# A nanobody on the strands of a DUF3237 protein

The surface covered by this nanobody is a patch of β-strands and adjoining loops on a DUF3237 domain-containing protein from Sphingomonadales. None of the binders described here has been made or assayed, so every structure and every effect on binding is a prediction.

Target sequence: MTASSPAAPSAPHLTTVFSAMIEVGAPIELGVIDGGRERFIPILGGTISGPRLTGIVLCAGGDWQTVRTDGRTELLARYFLKAADGTVIAIENPGMRVAVPEVIDRMALGEEVAAAQYYSGGSPRFRVTDGPHDWLRKRVFMARGVRRPDSLTIEFYTID

Starting nanobody: QVQLQESGGGLVQPGGSLRLSCAASGSVSSIRFIGWYRQVPGKERELVATIFRSGNLDFADSARGRFTISRGNAKNTVYLQMNNLKPEDTAVYYCWSVLRTVNSPQTWGQGTQVTVSS

Residues are numbered sequentially along each chain, without an antibody numbering scheme.

The target offers nonpolar surface at Met21, Leu44 and Ile56, a flat stretch at Gly46 and Thr47, and a negative charge at Glu23. The nanobody covers these with its three binding loops, CDR1 to CDR3, while its framework rests on the target's Ser49 and Thr54. Each variant is built on, and compared with, the template: the best design so far. Edits are always to the binder.

## CDR2 and its neighbours on the strands

Glutamate in place of Phe52, with threonine in place of Ser54, gives a large predicted loss. In the template, Phe52 lies across the target's Met21, Glu23, Gly46 and Thr47, and Ser54 hydrogen-bonds to Glu23. The variant has no reliable pose, but trading a ring for a negative charge beside Glu23 plausibly costs packing and adds repulsion.

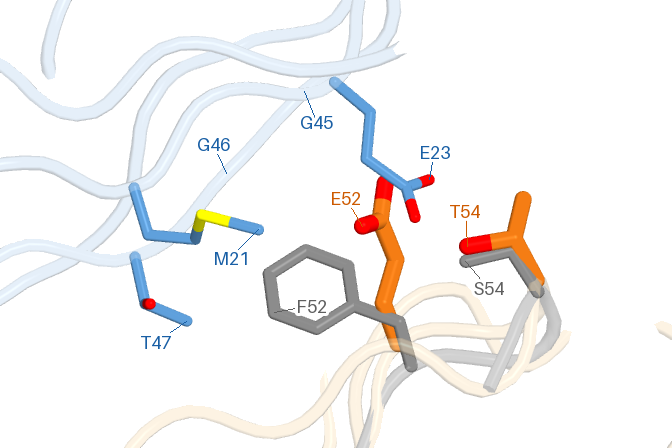
Glutamate at 52 and threonine at 54, laid onto the template's pose near the target's Met21, Glu23 and Thr47, with old side chains gray, new ones orange and target residues blue. In every panel, a dashed line is a polar contact in that particular model; the discussion ignores those that don't recur across predictions.

Serine in place of Thr50 underperforms in silico. This CDR2 threonine packs against the target's Thr47, and serine keeps its hydroxyl but lacks its methyl group. That methyl may fill useful space, although the new pose is too uncertain to confirm it.

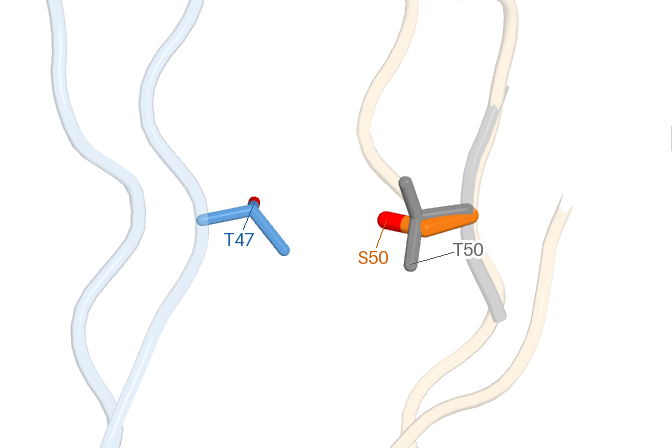
Serine in place of Thr50, beside the target's Thr47.

With arginine in place of Asn56 and phenylalanine in place of Leu57, the nanobody is a poorer predicted binder. Asn56 rests on the target's Met21 and hydrogen-bonds to Glu23, while Leu57 only grazes Met21. Arginine might seem a natural partner for Glu23, but its length may not suit the spot, and no dependable pose emerges.

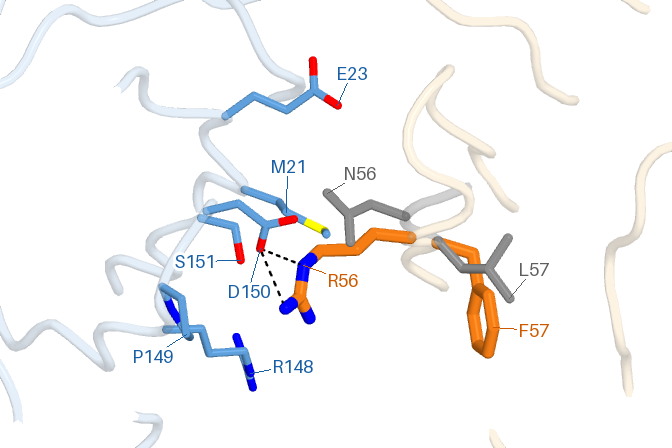
Arginine at 56 and phenylalanine at 57, near the target's Met21, Glu23 and Asp150.

Valine in place of Phe52, plus methionine in place of Val98, is expected to hurt. Valine is hydrophobic but probably too short to cover what the ring covers. The longer methionine may also disturb CDR3, where Val98 meets the target's Ile56. The new contacts are unresolved, and either edit could be responsible.

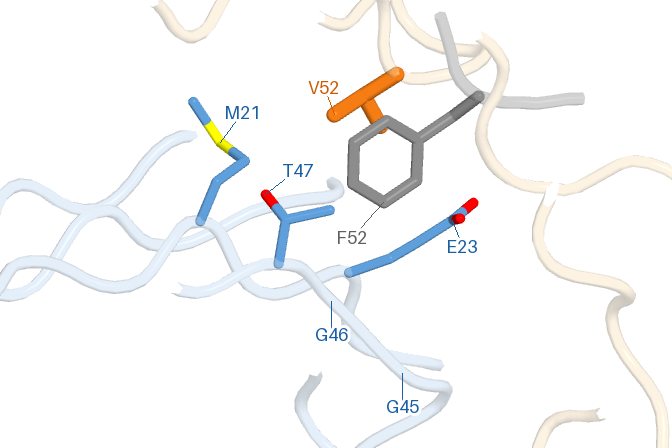
Valine in place of Phe52, near the target's Met21, Glu23, Gly46 and Thr47.

Tyrosines in place of both Phe52 and Asn56 underperform by a wide margin in silico. Position 52 gains only a hydroxyl, but position 56 exchanges a compact hydrogen-bonding amide for a ring. Two tyrosines may crowd the target's Met21 and Glu23, though the model cannot place this variant with confidence.

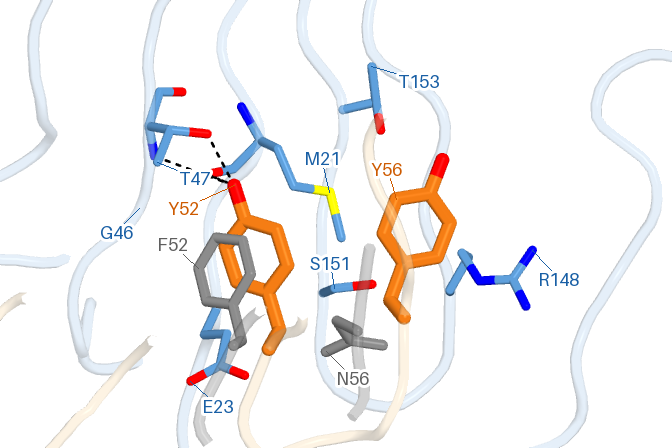
Tyrosines at 52 and 56, near the target's Met21, Glu23 and Thr47.

## CDR1 and CDR3 around the target's Ile56

Lysine in place of Phe33, with tryptophan in place of Gln106, brings a large predicted loss. Phe33 in CDR1 covers the target's Gly46, Thr47 and Ile56, and Gln106 in CDR3 also leans on Ile56. With the pose unsettled, one can only suspect that a charge is unwelcome on this uncharged patch, or that tryptophan is too bulky.

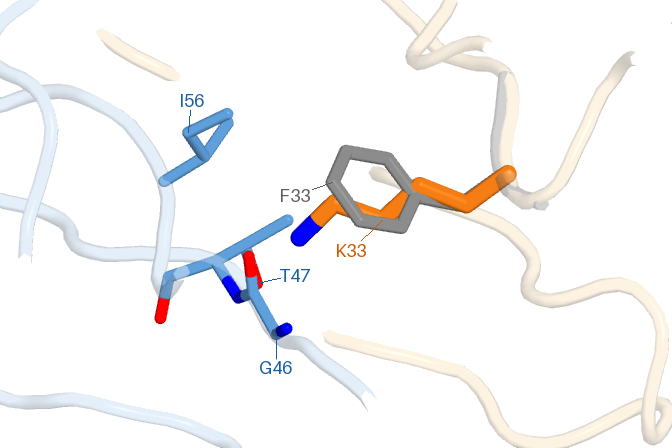
Lysine in place of Phe33, laid onto the template's pose beside the target's Gly46, Thr47 and Ile56.

Aspartate in place of Asn103, with glutamate in place of Gln106, outperforms the template in silico. Both edits turn a CDR3 amide into an acid of similar shape. Position 106, which previously packed on the target's Ile56, now forms a salt bridge with its Lys82. Position 103 only brushes the target's Leu58 and Lys82, before and after. The salt bridge is a likely explanation, but neither edit is tried alone, and both pass into the template.

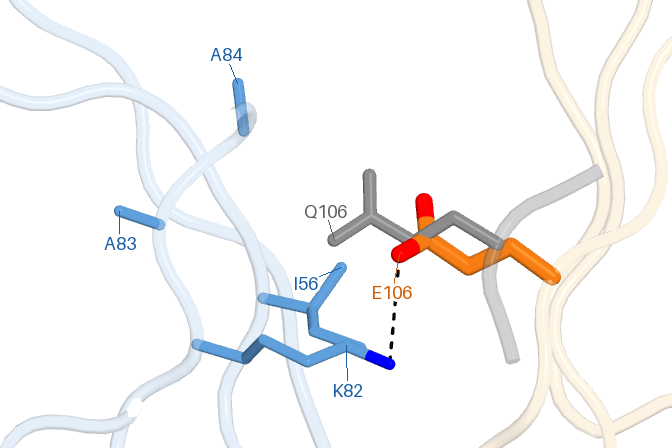
Glutamate in place of Gln106, near the target's Ile56 and Lys82.

Asparagine in place of Arg32 gives a predicted gain. The CDR1 arginine both packs on the target's Leu44 and hydrogen-bonds to its backbone, and asparagine keeps just the hydrogen bond. Meanwhile the binder's Arg100, in CDR3, takes up the packing on Leu44 and forms a salt bridge with the target's Glu23. The shorter side chain seems to make room for a better-placed arginine. Asn32 joins the template.

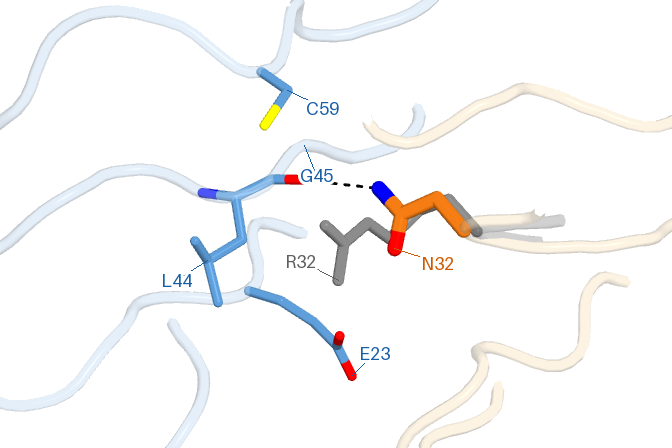
Asparagine in place of Arg32, near the target's Glu23 and Leu44.

## From the target's Met21 and Glu23 to its Cys59 loop

Histidine in place of Asn56, with phenylalanine in place of Val102, makes a poorer predicted binder. In the current template, Asn56 hydrogen-bonds to the target's Glu23 and Asp150. Histidine retains the packing on Met21 but loses both bonds. Phe102 settles against the target's Ala60 and Phe52 adds contact with Thr47, while the backbone of the binder's Ser104 loses a hydrogen bond to Lys82. The added packing apparently does not make up for the polar contacts.

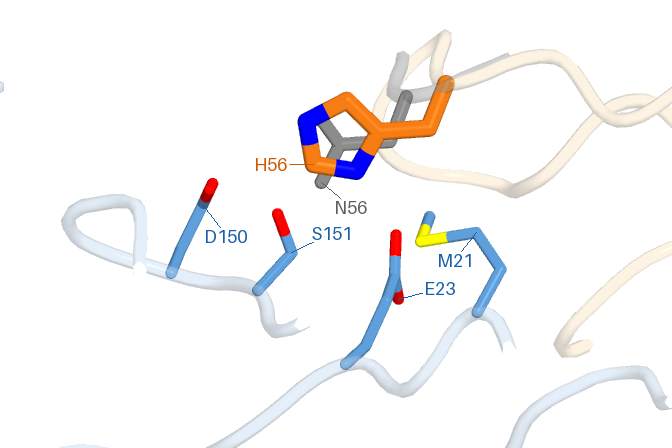
Histidine in place of Asn56, near the target's Met21, Glu23 and Asp150.

Serine in place of Asn32, with alanine in place of Phe52, is expected to hurt badly. Ser32 bonds to the target's Glu23 instead of the Leu44 backbone, and Ala52 makes no lasting contact. The binder's Phe33 and Arg53 find new packing, but its Ser54 and Asn56 let go of Glu23 and its Thr50 leaves Thr47. This suggests that the ring at 52 helps seat all of CDR2, though the edit at 32 may contribute.

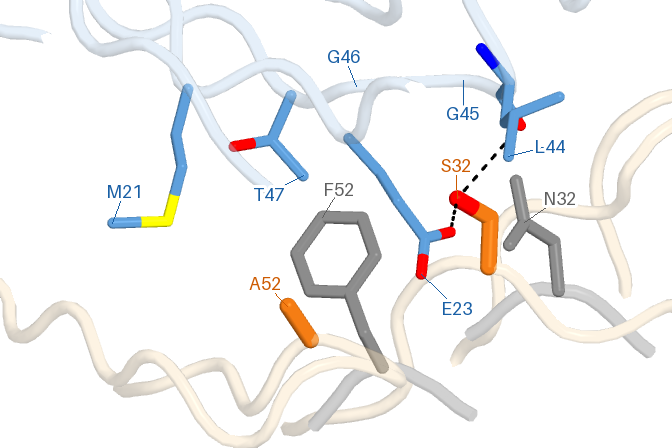
Serine at 32 and alanine at 52, near the target's Met21, Glu23, Leu44 and Gly46.

Asparagine in place of Asp58, with phenylalanine in place of Trp96, gives a predicted loss. Like the aspartate, Asn58 in CDR2 packs on the target's Met21 and hydrogen-bonds to Thr47. At the base of CDR3, however, Phe96 fails to hold tryptophan's contact with the target's Ile56. The smaller ring is the more visible suspect, but the lost charge could matter too.

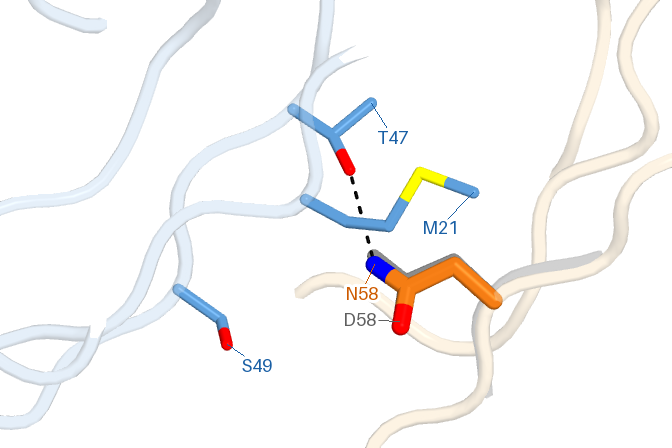
Asparagine in place of Asp58, near the target's Met21, Thr47 and Ser49.

Glutamine in place of Thr50, with asparagine in place of Phe52, yields a much poorer predicted binder. The original pair packs across the target's Met21, Glu23, Gly46 and Thr47. No trustworthy pose is found for the two amides, which are probably poor substitutes for a methyl group and a flat ring.

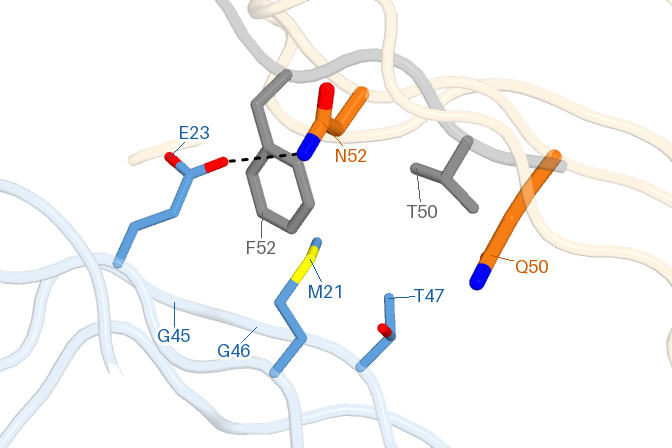
Glutamine at 50 and asparagine at 52, near the target's Met21, Glu23, Gly46 and Thr47.

Isoleucine in place of Val102 leaves predicted binding about the same. Both residues merely skim the target's Leu58, Cys59 and Ala60, so the extra carbon seems to have little to do. The binder's framework Arg45 gains a hydrogen bond to the target's Ala84 backbone, while Ser104 loses its backbone bond to Lys82. The template keeps valine.

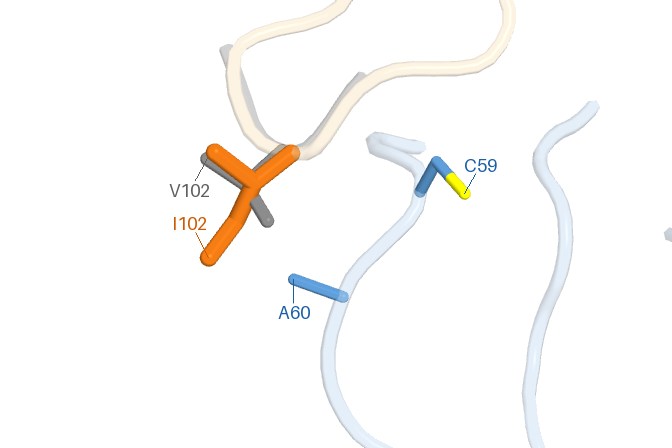
Isoleucine in place of Val102, beside the target's Cys59 and Ala60.

## The aromatic pair and the CDR3 loop

Histidine in place of Phe33, with asparagine in place of Phe52, underperforms heavily in silico. The two phenylalanines meet over the target's Gly46, whose lack of a side chain lets rings lie close to the strand. Polar replacements presumably pack less well there, but the variant's contacts cannot be assigned reliably.

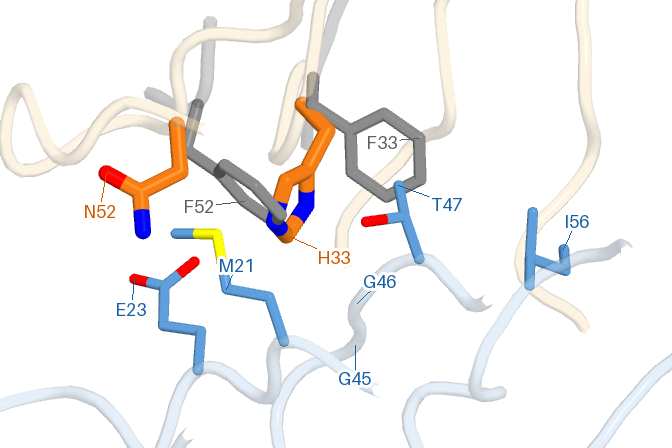
Histidine at 33 and asparagine at 52, near the target's Met21, Gly46, Thr47 and Ile56.

Isoleucine in place of Asp103 causes a large predicted loss on its own. In the template, the backbone of Asp103 hydrogen-bonds to the target's Lys82, whereas Ile103 has no stable contact. The binder's Arg100 also loses its salt bridge to Glu23, and its Ser104 releases the target's Leu58 and Cys59. Such scattered losses suggest that position 103 supports the shape of CDR3, which a branched hydrophobic residue may distort.

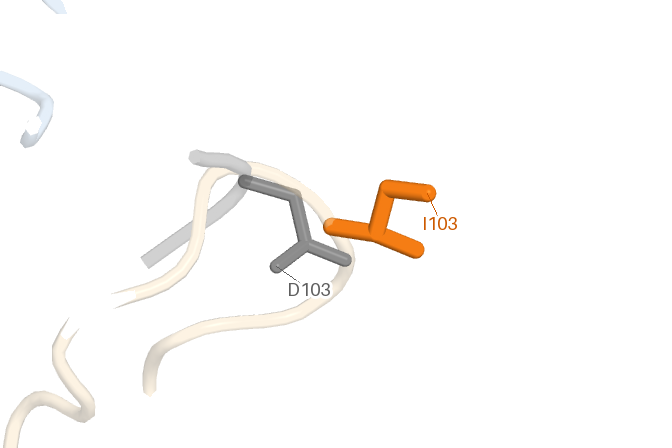
Isoleucine in place of Asp103, with no target residue near enough to be drawn.

Leucine in place of Phe33, with lysine in place of Arg100, is expected to hurt greatly. Leu33 still covers the target's Gly46 and Thr47 but no longer reaches Ile56. Lys100 gives up both Glu23 and Leu44 and only grazes Cys59, so keeping the positive charge does not preserve the salt bridge here. The binder's Pro105 picks up packing on the target's Ile56 and Leu58, but Thr50 and Ser104 lose contacts, suggesting a wider rearrangement.

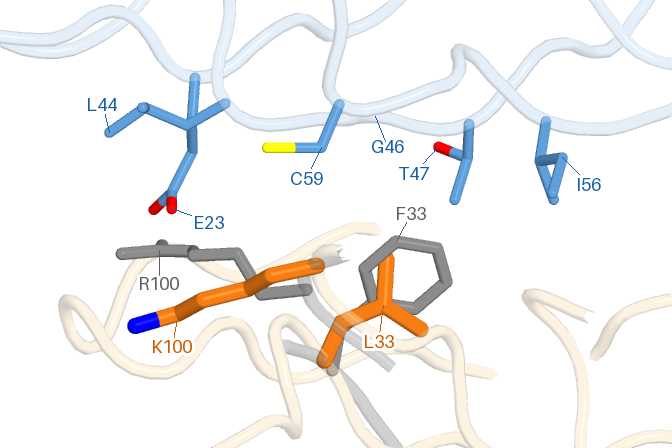
Leucine at 33 and lysine at 100, near the target's Glu23, Leu44, Ile56 and Cys59.

Tyrosine in place of Asp103, with leucine in place of Pro105, underperforms in silico. Tyr103 lacks the backbone hydrogen bond to the target's Lys82, and neither residue at 105 holds a contact. In CDR2, Phe52 gains packing on the target's Thr47 while Asn56 loses Met21. A bulky residue at 103 and the loss of proline's rigidity could each unsettle CDR3.

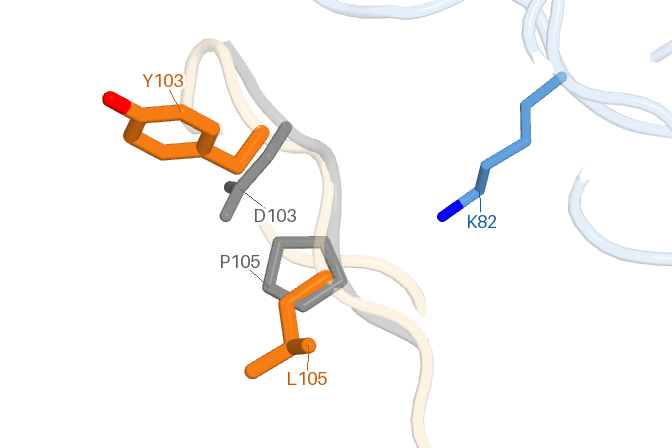
Tyrosine at 103 and leucine at 105, with the target's Lys82.

## The interface as a whole

The best design carries asparagine in place of Arg32, aspartate in place of Asn103 and glutamate in place of Gln106. It is a far better predicted binder than the starting nanobody, and its interface is modelled with confidence.

Final nanobody: QVQLQESGGGLVQPGGSLRLSCAASGSVSSINFIGWYRQVPGKERELVATIFRSGNLDFADSARGRFTISRGNAKNTVYLQMNNLKPEDTAVYYCWSVLRTVDSPETWGQGTQVTVSS

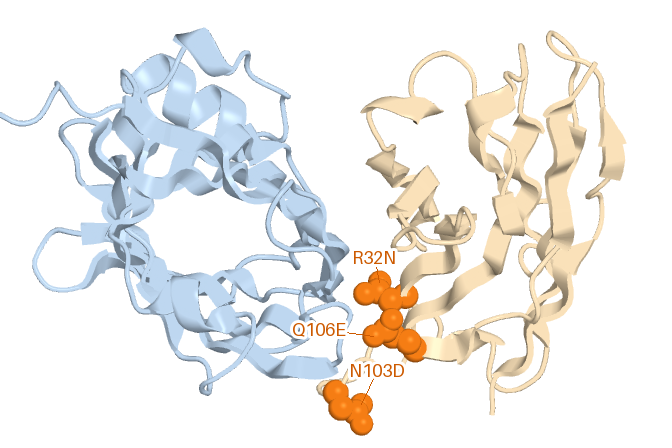
The final complex, with the target pale blue, the binder pale orange and the side chains that differ from the start as orange spheres.

Over the target's Met21, Gly46, Thr47 and Ile56, the predictions favor close, largely nonpolar packing from the binder: phenylalanines at 33 and 52, threonine at 50, tryptophan at 96 and valine at 98. Of these, only Thr50 is edited alone, so the case for the others rests on contacts and paired edits.

Around that core, they favor well-placed polar groups. The binder's Ser54, Asn56 and Arg100 converge on the target's Glu23, its Asp58 bonds to Thr47, and a short Asn32 holds the Leu44 backbone. Near the target's Lys82, the preferred CDR3 has a small polar aspartate at 103, serine at 104 and a salt-bridging glutamate at 106.

The predictions argue against smaller or more polar residues in the core, bulky ones at binder position 56, lysine at 100 and large hydrophobic ones at 103. At the peripheral position 102, valine and isoleucine appear to serve about equally well.